# Mutations at an antibody interface with a RidA family protein

This site asked an antibody to match two kinds of surface at once. A loop rich in glycine, alanine and threonine offered little beyond backbone and small side chains, while a neighbouring helix mixed acidic and basic groups with hydrophobic patches. The target was a RidA family protein from Comamonadaceae, and the binder was an antibody Fv. All structures, and all judgements of stronger, weaker or unchanged binding, came from computation rather than measurement.

Target sequence: MFVSGATAGTAAPYDTAQQTRIVFDKILARLAEHGATRDDIRKLTVFLTDIREYALFSEVRNQLFADSPAPPASSAVEARLGSASVRVEIEAIAVRLGG

Starting design: VH: EVKLEESGGGLVQPGGSMKLSCAASGFDISGVDLDWVRQSPEKGLEWVAEIEVLSNGYAIHYAESVKGRFTVSRDDSKSSVYLQMNSLRAEDTGIYYCSGGVFDYWGQGTLVTVSA VL: QVVLTQSPGIMSASPGEKVTITCSASSSVFSMYWFQQKPGTSPKLWIYSTSYLASGVPARFRGSGSGTSYSLTISRMEAEDAATYYCQQFLSLPLTFGGGTKLEIK

In silico complex, binder last:
Amino acid sequence: MFVSGATAGTAAPYDTAQQTRIVFDKILARLAEHGATRDDIRKLTVFLTDIREYALFSEVRNQLFADSPAPPASSAVEARLGSASVRVEIEAIAVRLGG
Amino acid sequence: EVKLEESGGGLVQPGGSMKLSCAASGFDISGVDLDWVRQSPEKGLEWVAEIEVLSNGYAIHYAESVKGRFTVSRDDSKSSVYLQMNSLRAEDTGIYYCSGGVFDYWGQGTLVTVSA
Amino acid sequence: QVVLTQSPGIMSASPGEKVTITCSASSSVFSMYWFQQKPGTSPKLWIYSTSYLASGVPARFRGSGSGTSYSLTISRMEAEDAATYYCQQFLSLPLTFGGGTKLEIK
Repeated sequence: MFVSGATAGTAAPYDTAQQTRIVFDKILARLAEHGATRDDIRKLTVFLTDIREYALFSEVRNQLFADSPAPPASSAVEARLGSASVRVEIEAIAVRLGG
Repeated sequence: EVKLEESGGGLVQPGGSMKLSCAASGFDISGVDLDWVRQSPEKGLEWVAEIEVLSNGYAIHYAESVKGRFTVSRDDSKSSVYLQMNSLRAEDTGIYYCSGGVFDYWGQGTLVTVSA
Repeated sequence: QVVLTQSPGIMSASPGEKVTITCSASSSVFSMYWFQQKPGTSPKLWIYSTSYLASGVPARFRGSGSGTSYSLTISRMEAEDAATYYCQQFLSLPLTFGGGTKLEIK
């Protein structure tokens, strides 16, 4: 199961941490439509407009998965994203066991 | 300064058509998901449609009550989002808002009245 | 469709009183958003992702909850807090709002 690249989609001057919180809300919403949860996520691919802001992303990720028995693998890279206001884009791969 | 401004509302007969516009200024709309939300005394706030950013493939979603009758579109070169409303019904009456992001920006609304 | 039920529908509070508005979801959601609306104006984002205050929102506001039960709390009511408050989930289509809670100042 893939959640395609998600951004906050906001015009507000939110920093990378705030945008990451919104992006995770969107990812979790898409997973929930398919009966999946954060614990079904196996891989995150993260695009940052500025890699020096990695800690702003990673702090939010770490909070979300703090009590997870199997947090996902994640990769973060710097990229030009589709709009000047976008600081982060995240793709997720989830596997629903019981399938 | 981020601003959204709706226009195009008014009085229309049942079965008629109307096109709403939402003009954005102060930001690049290409990075913003945009939604139409309507408000009436009977139903309160009711989500109508969403058009997502290009990085999400311009994905479009509709409320079931308007699917097949309403079409949302965007023109990033004009900083605008549109709602084409066809086969209008009395229950479509309300104030129509354009909203951006996770509903962190709202326009002032434009009134649509569907009445014989 | 996730139905959001707000309680109470209308209430009054004196300046300085603690106010709690609740939002109950018909099925579990993982976050809740809150909006303030005053007569003649559009809604304003007030609390996002359950507990985070939107820009410019006074610190006397607090959001909390999980699963099917969420709340907005004002630690000490001010006259300017009189408004209608809506909860909203955008995590499951169709996106839905609560029916609103009209908060009046005594």

The prefixes H: and L: mark the binder's heavy and light chains, and target residues have no prefix. Numbering is sequential along each chain and follows no antibody scheme.

In the starting model, H:D33 formed a backbone hydrogen bond with G9 and a salt bridge with K26, while H:F27, H:V32 and H:Y105 gathered around A11. The light chain lay along the helix from R21 to A29. This design was the first lead.

## Round 1: L:L91I and L:S92D

These CDR-L3 mutations left predicted binding about level. L:L91 had rested on A29, whereas isoleucine only grazed D25, A29 and A32, and the new aspartate scarcely reached A32. H:Y105 gained a hydrogen bond to the A11 backbone as H:D33 lost its bond to G9, perhaps an even trade. The lead was unchanged.

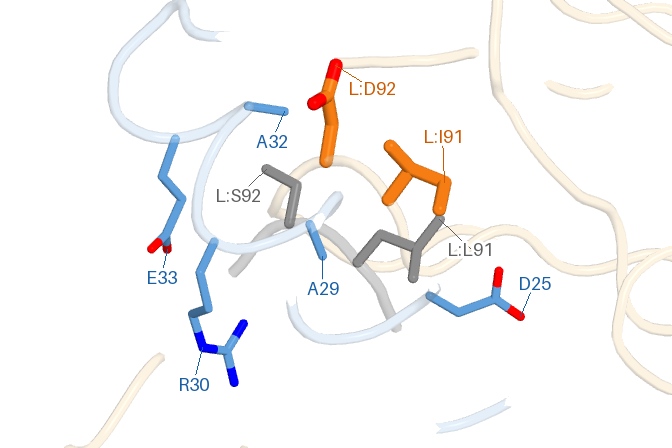
L:L91I and L:S92D near D25, A29 and A32, with old side chains in gray, new ones in orange and target residues in blue. Here and below, any dashes link polar atoms that lie close in one sampled model; a bond that most other predictions lack is treated as absent in the text.

## Round 2: H:G31S and L:Y52R

The variant scored far below the current lead and was dropped. H:G31 in CDR-H1 had skimmed G9, T10, S83 and S85, and L:Y52 in CDR-L2 had both packed against R21 and hydrogen-bonded to it. Placing another arginine beside R21 may have caused repulsion, but the variant could not be positioned reliably enough to tell.

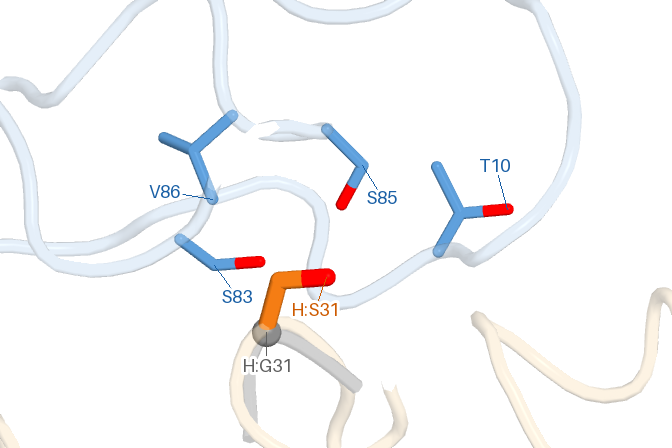
H:G31S superimposed on the lead's pose, near T10, S83, S85 and V86.

## Round 3: H:G31Q and L:Y48D

This pair was predicted to impair binding and was not kept. Glutamine added a long polar side chain to CDR-H1, while aspartate replaced a framework ring that had lightly touched Q18. No dependable model of the complex emerged, so contacts could not explain the decline.

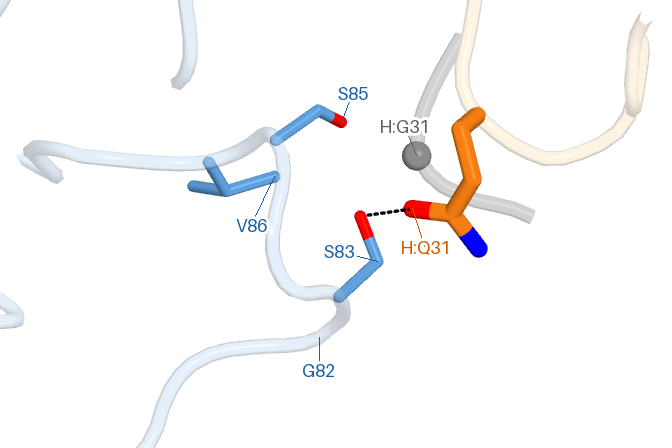
H:G31Q beside G82, S83, S85 and V86.

## Round 4: H:D104L and L:L91S

The prediction was essentially a tie, and the lead stood. In CDR-H3, leucine exchanged the aspartate's hydrogen bond to T10 for packing against Y14. Serine at L:91 kept only faint contact with A29, and heavy-chain packing on A11 and A12 thinned. The new hydrophobic contact may have offset these losses.

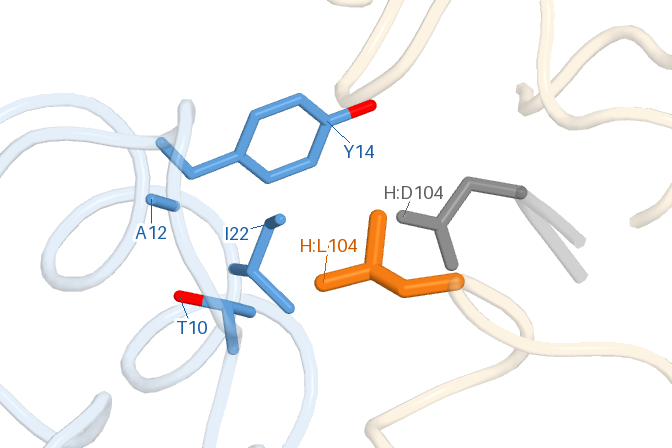
H:D104L among T10, A12, Y14 and I22.

## Round 5: H:F27L and H:V53I

These mutations scored on a par with the current lead and were set aside. Leucine in CDR-H1 barely reached A11, where phenylalanine had packed, and isoleucine in CDR-H2 lost the valine's slight contact with G9. L:Y48 gained packing on Y14 while other loop contacts loosened. The H:F27 ring appeared dispensable.

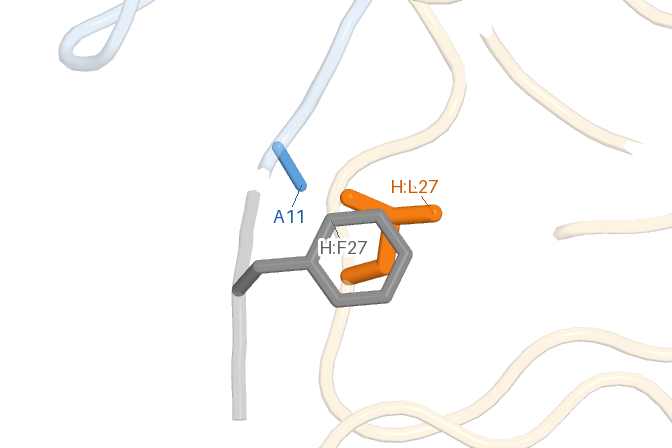
H:F27L next to A11.

## Round 6: H:G31E and L:L91S

This variant came out far ahead in the prediction and became the lead. Glutamate packed against S83, which glycine had only brushed. Serine replaced leucine's packing on A29 with a hydrogen bond to D25 and a backbone-to-backbone bond with A29. In CDR-L1, L:F30 gained contacts with R21, F24 and V60, although H:F27 and H:Y105 no longer packed on A11.

A small polar residue plausibly let CDR-L3 approach the helix more closely. However, the same serine had formed neither bond in round 4, so the gain could be assigned only to the pair.

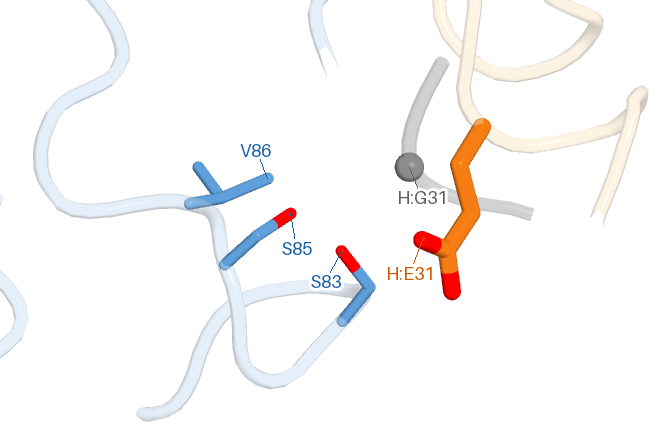
H:G31E beside S83, S85 and V86.

## Round 7: L:Y48K and L:F90E

Predicted binding held steady, and neither mutation was carried forward. Lysine preserved the tyrosine's packing on Y14 but lost its contacts with Q18. Glutamate in CDR-L3 gave up the phenylalanine's packing on D25 and K26. New contacts from H:V102 to T10 and from H:D104 to Y14 may have compensated.

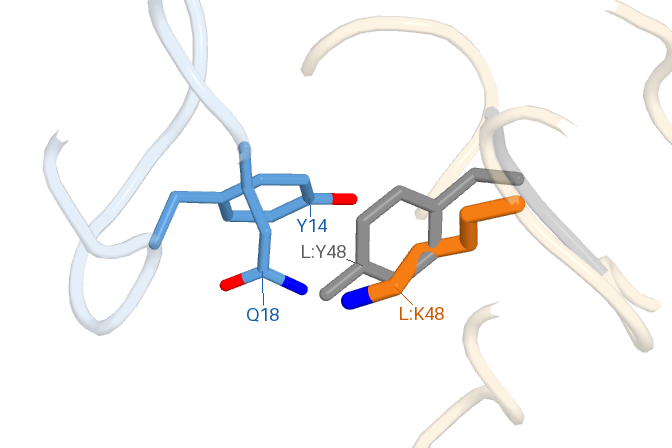
L:Y48K with Y14 and Q18.

## Round 8: H:D33E and L:S91R

The pair was predicted to impair binding severely and was discarded. H:E33 formed salt bridges with K26 and R30 but lacked the aspartate's backbone bond to G9. L:R91 lay against A32 without the serine's bonds to D25 and A29. The binder also shifted on the target, suggesting that the earlier arrangement could not accommodate one or both longer side chains.

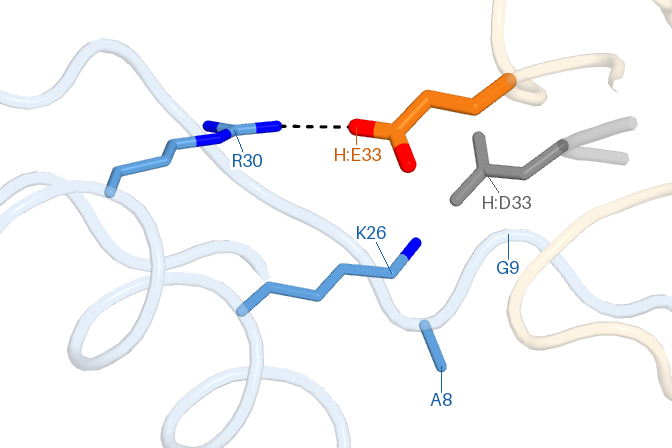
H:D33E near A8, G9, K26 and R30.

## Round 9: L:Y33F and L:S92Y

The variant fell far behind in the prediction, leaving the lead in place. Without its hydroxyl, L:33 in CDR-L1 lost its light contacts with I22 and D25. Tyrosine at L:92 added bulk yet only skimmed A32, and L:F30 lost its packing on F24. These modest changes did not readily explain so large a drop.

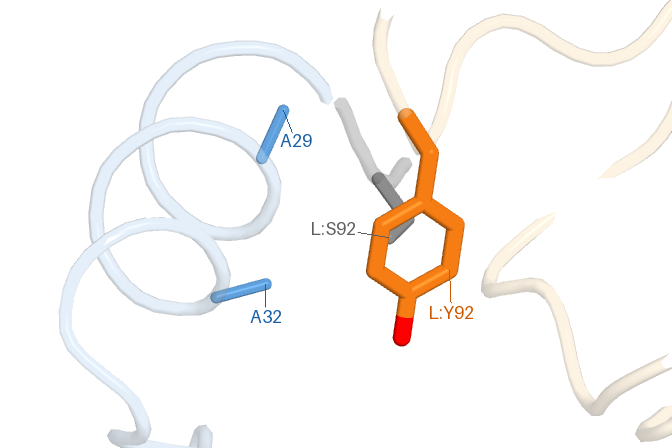
L:S92Y beside A29 and A32.

## Round 10: L:S91Q and L:L93S

These CDR-L3 mutations scored below the current lead and were not retained. Glutamine made neither of the serine's hydrogen bonds, and shortening L:L93 removed its packing on A29 and E33. The binder moved, and H:D33 lost its backbone bond to G9. Either mutation could have loosened the hold on the helix.

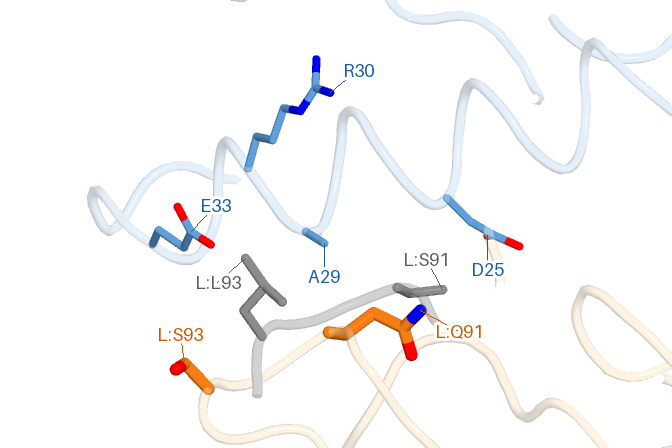
L:S91Q and L:L93S with D25, A29, R30 and E33.

## Round 11: H:S55G and L:Y48H

Together these were predicted to improve binding, and both entered the lead. Glycine in CDR-H2 stayed marginally in touch with G5 but no longer with T7. Histidine retained packing on Y14 and Q18 without the tyrosine's hydrogen bond to Q18. Elsewhere, L:S31 gained packing on R21 and H:E31 lost it on S83. The contacts gave no clear reason for the gain.

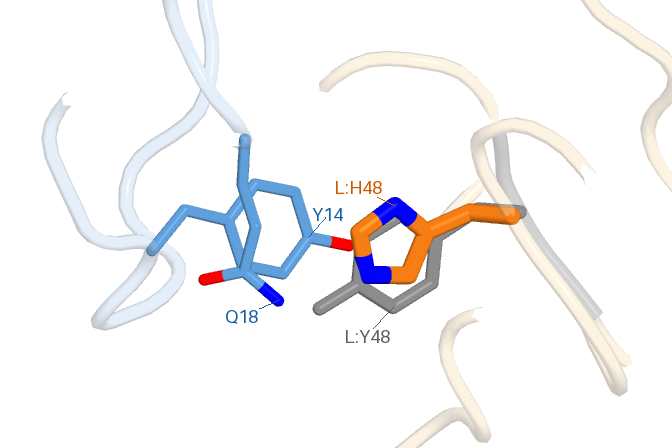
L:Y48H next to Y14 and Q18.

## Round 12: H:N56Q and H:D104E

Lengthening these side chains made little difference to predicted binding, and the lead remained. Glutamine in CDR-H2 kept the bond to the T7 backbone, added one to the G5 backbone and packed on A6. Glutamate at H:104 stayed peripheral, like the aspartate before it. The cost of ordering more flexible side chains may have cancelled the added contacts.

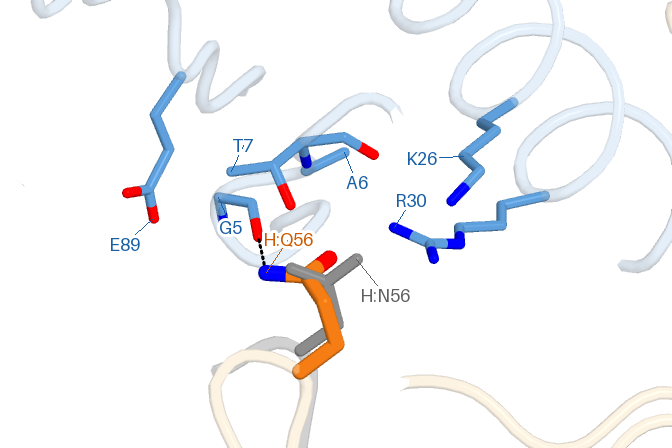
H:N56Q near G5, A6 and T7.

## Round 13: L:H48W and L:F90L

The variant scored above the current lead and replaced it. Tryptophan covered Y14 and Q18, as histidine had, and also reached I22. Leucine stayed against D25 but gave up the phenylalanine's contact with I22. Around R21, an L:S49 hydrogen bond and L:Y52 packing replaced other light-chain contacts. The broad indole and smaller leucine may have been complementary, with one taking over I22 from the other.

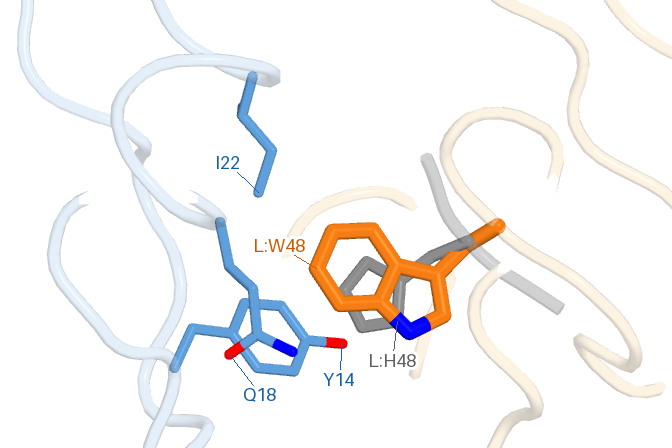
L:H48W with Y14, Q18 and I22.

## Round 14: L:W48Y and L:S91L

Restoring these starting residues was predicted to impair binding greatly, so the lead was kept. Tyrosine hydrogen-bonded to Q18 but did not pack on Y14 or I22. Leucine rested on L28 in place of the serine's bonds to D25 and A29, and H:E52 lost its salt bridge with K26. The new contacts apparently could not replace those lost at both positions.

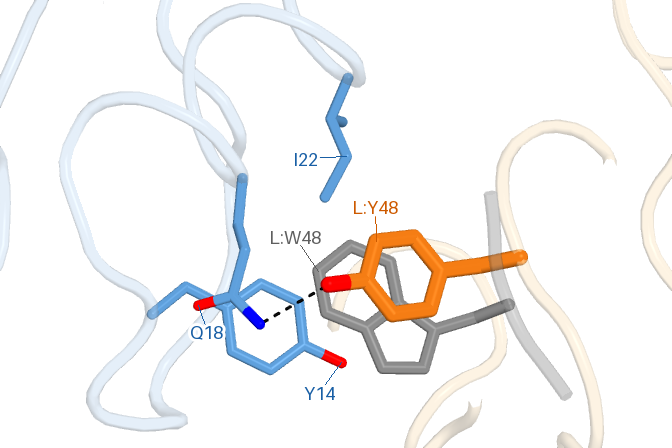
L:W48Y beside Y14, Q18 and I22.

## Round 15: H:E31G and H:E52D

This pair came out behind in the prediction and was dropped. Glycine made backbone hydrogen bonds with T10, where glutamate had been in only loose contact, and aspartate in CDR-H2 preserved the salt bridges with K26 and R30. However, H:V32 lost its packing on T10, and H:D33 lost both its bond and its packing with G9. Disturbance of these neighbours may have outweighed the new bonds.

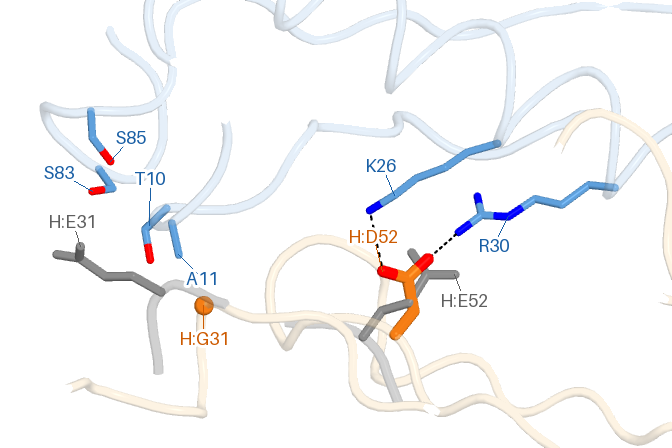
H:E31G and H:E52D with T10, A11, K26, R30, S83 and S85.

## Round 16: H:E31R and L:F30D

The mutations scored far below the current lead and were discarded. L:F30 had nestled among R21, F24, D25, L28, V60, Q63 and L64. Aspartate would probably suit that partly hydrophobic patch poorly, especially beside D25, while arginine reversed the charge at the loosely engaged H:31. This explanation remained tentative because the variant's placement was uncertain.

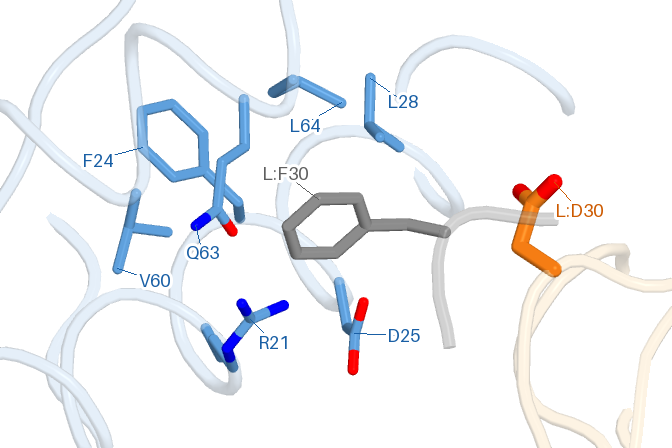
L:F30D among R21, F24, D25, L28, V60, Q63 and L64.

## Round 17: H:N56E and L:W48Y

The prediction put this variant far behind, and the lead stood. Glutamate kept the asparagine's contacts with A6 and T7 and added salt bridges to K26 and R30. H:E52 lost its own bridge to K26, perhaps through competition between the carboxylates. Tyrosine contacted Y14 and Q18 but missed I22. As in round 14, a large decline accompanied removal of the tryptophan, though neither round isolated it.

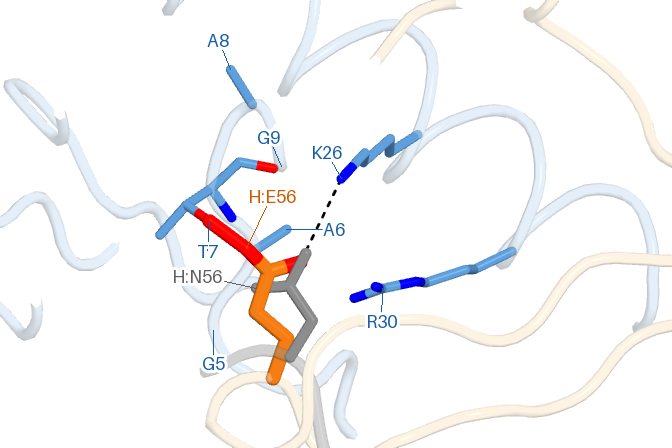
H:N56E near A6, T7, K26 and R30.

## Combined mutations: H:G31E, H:S55G, L:Y48W, L:F90L and L:L91S

The best design was the lead from round 13, which also carried the mutations of rounds 6 and 11. It scored far above the starting design, and its interface was predicted with confidence.

Final design: VH: EVKLEESGGGLVQPGGSMKLSCAASGFDISEVDLDWVRQSPEKGLEWVAEIEVLGNGYAIHYAESVKGRFTVSRDDSKSSVYLQMNSLRAEDTGIYYCSGGVFDYWGQGTLVTVSA VL: QVVLTQSPGIMSASPGEKVTITCSASSSVFSMYWFQQKPGTSPKLWIWSTSYLASGVPARFRGSGSGTSYSLTISRMEAEDAATYYCQQLSSLPLTFGGGTKLEIK

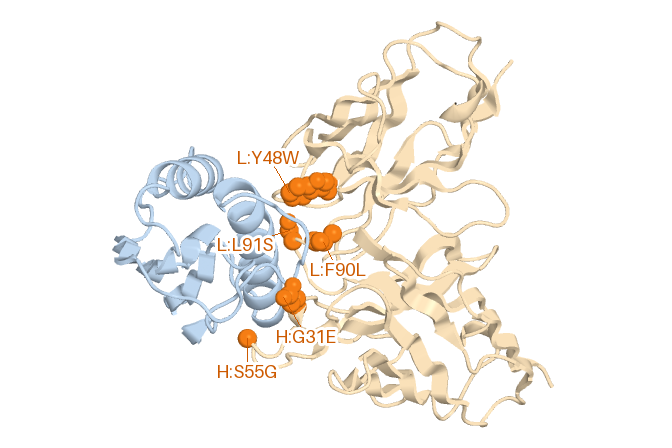
The whole final complex, with the target in pale blue, the binder in pale orange and side chains that differ from the start as orange spheres.

## What the predictions favored

Against the target's helices, the predictions favored aromatic side chains at two positions: L:F30 on the patch around F24, L28 and V60, and the framework residue L:W48 across Y14, Q18 and I22. In CDR-L3 they favored a small serine at L:91, bonded to D25 and the A29 backbone, with leucines at L:90 and L:93 packing nearby. L:S31 and L:S49 supplied hydrogen bonds to D25 and R21, and L:Y52 lay against Q18 and R21.

Along the glycine-rich loop, the favored design bonded to the backbone through H:D33 at G9 and H:N56 at T7. H:V32 packed on T10 and A11, and H:V102 on the nearby helix at I22. The acidic H:D33 and H:E52 met the basic patch of K26 and R30. Glutamate at H:31 belonged to the favored combination, although its final contacts were slight.

Because mutations came in pairs, preferences at single positions remained inferences. The predictions argued against replacing L:S91 with a bulkier residue, exchanging L:W48 for tyrosine, or putting charges in place of L:F30 or L:Y52. They also disfavored L:Y33F with L:S92Y, and gave no advantage to extra salt bridges with K26 and R30 when established backbone bonds or packing were lost alongside them.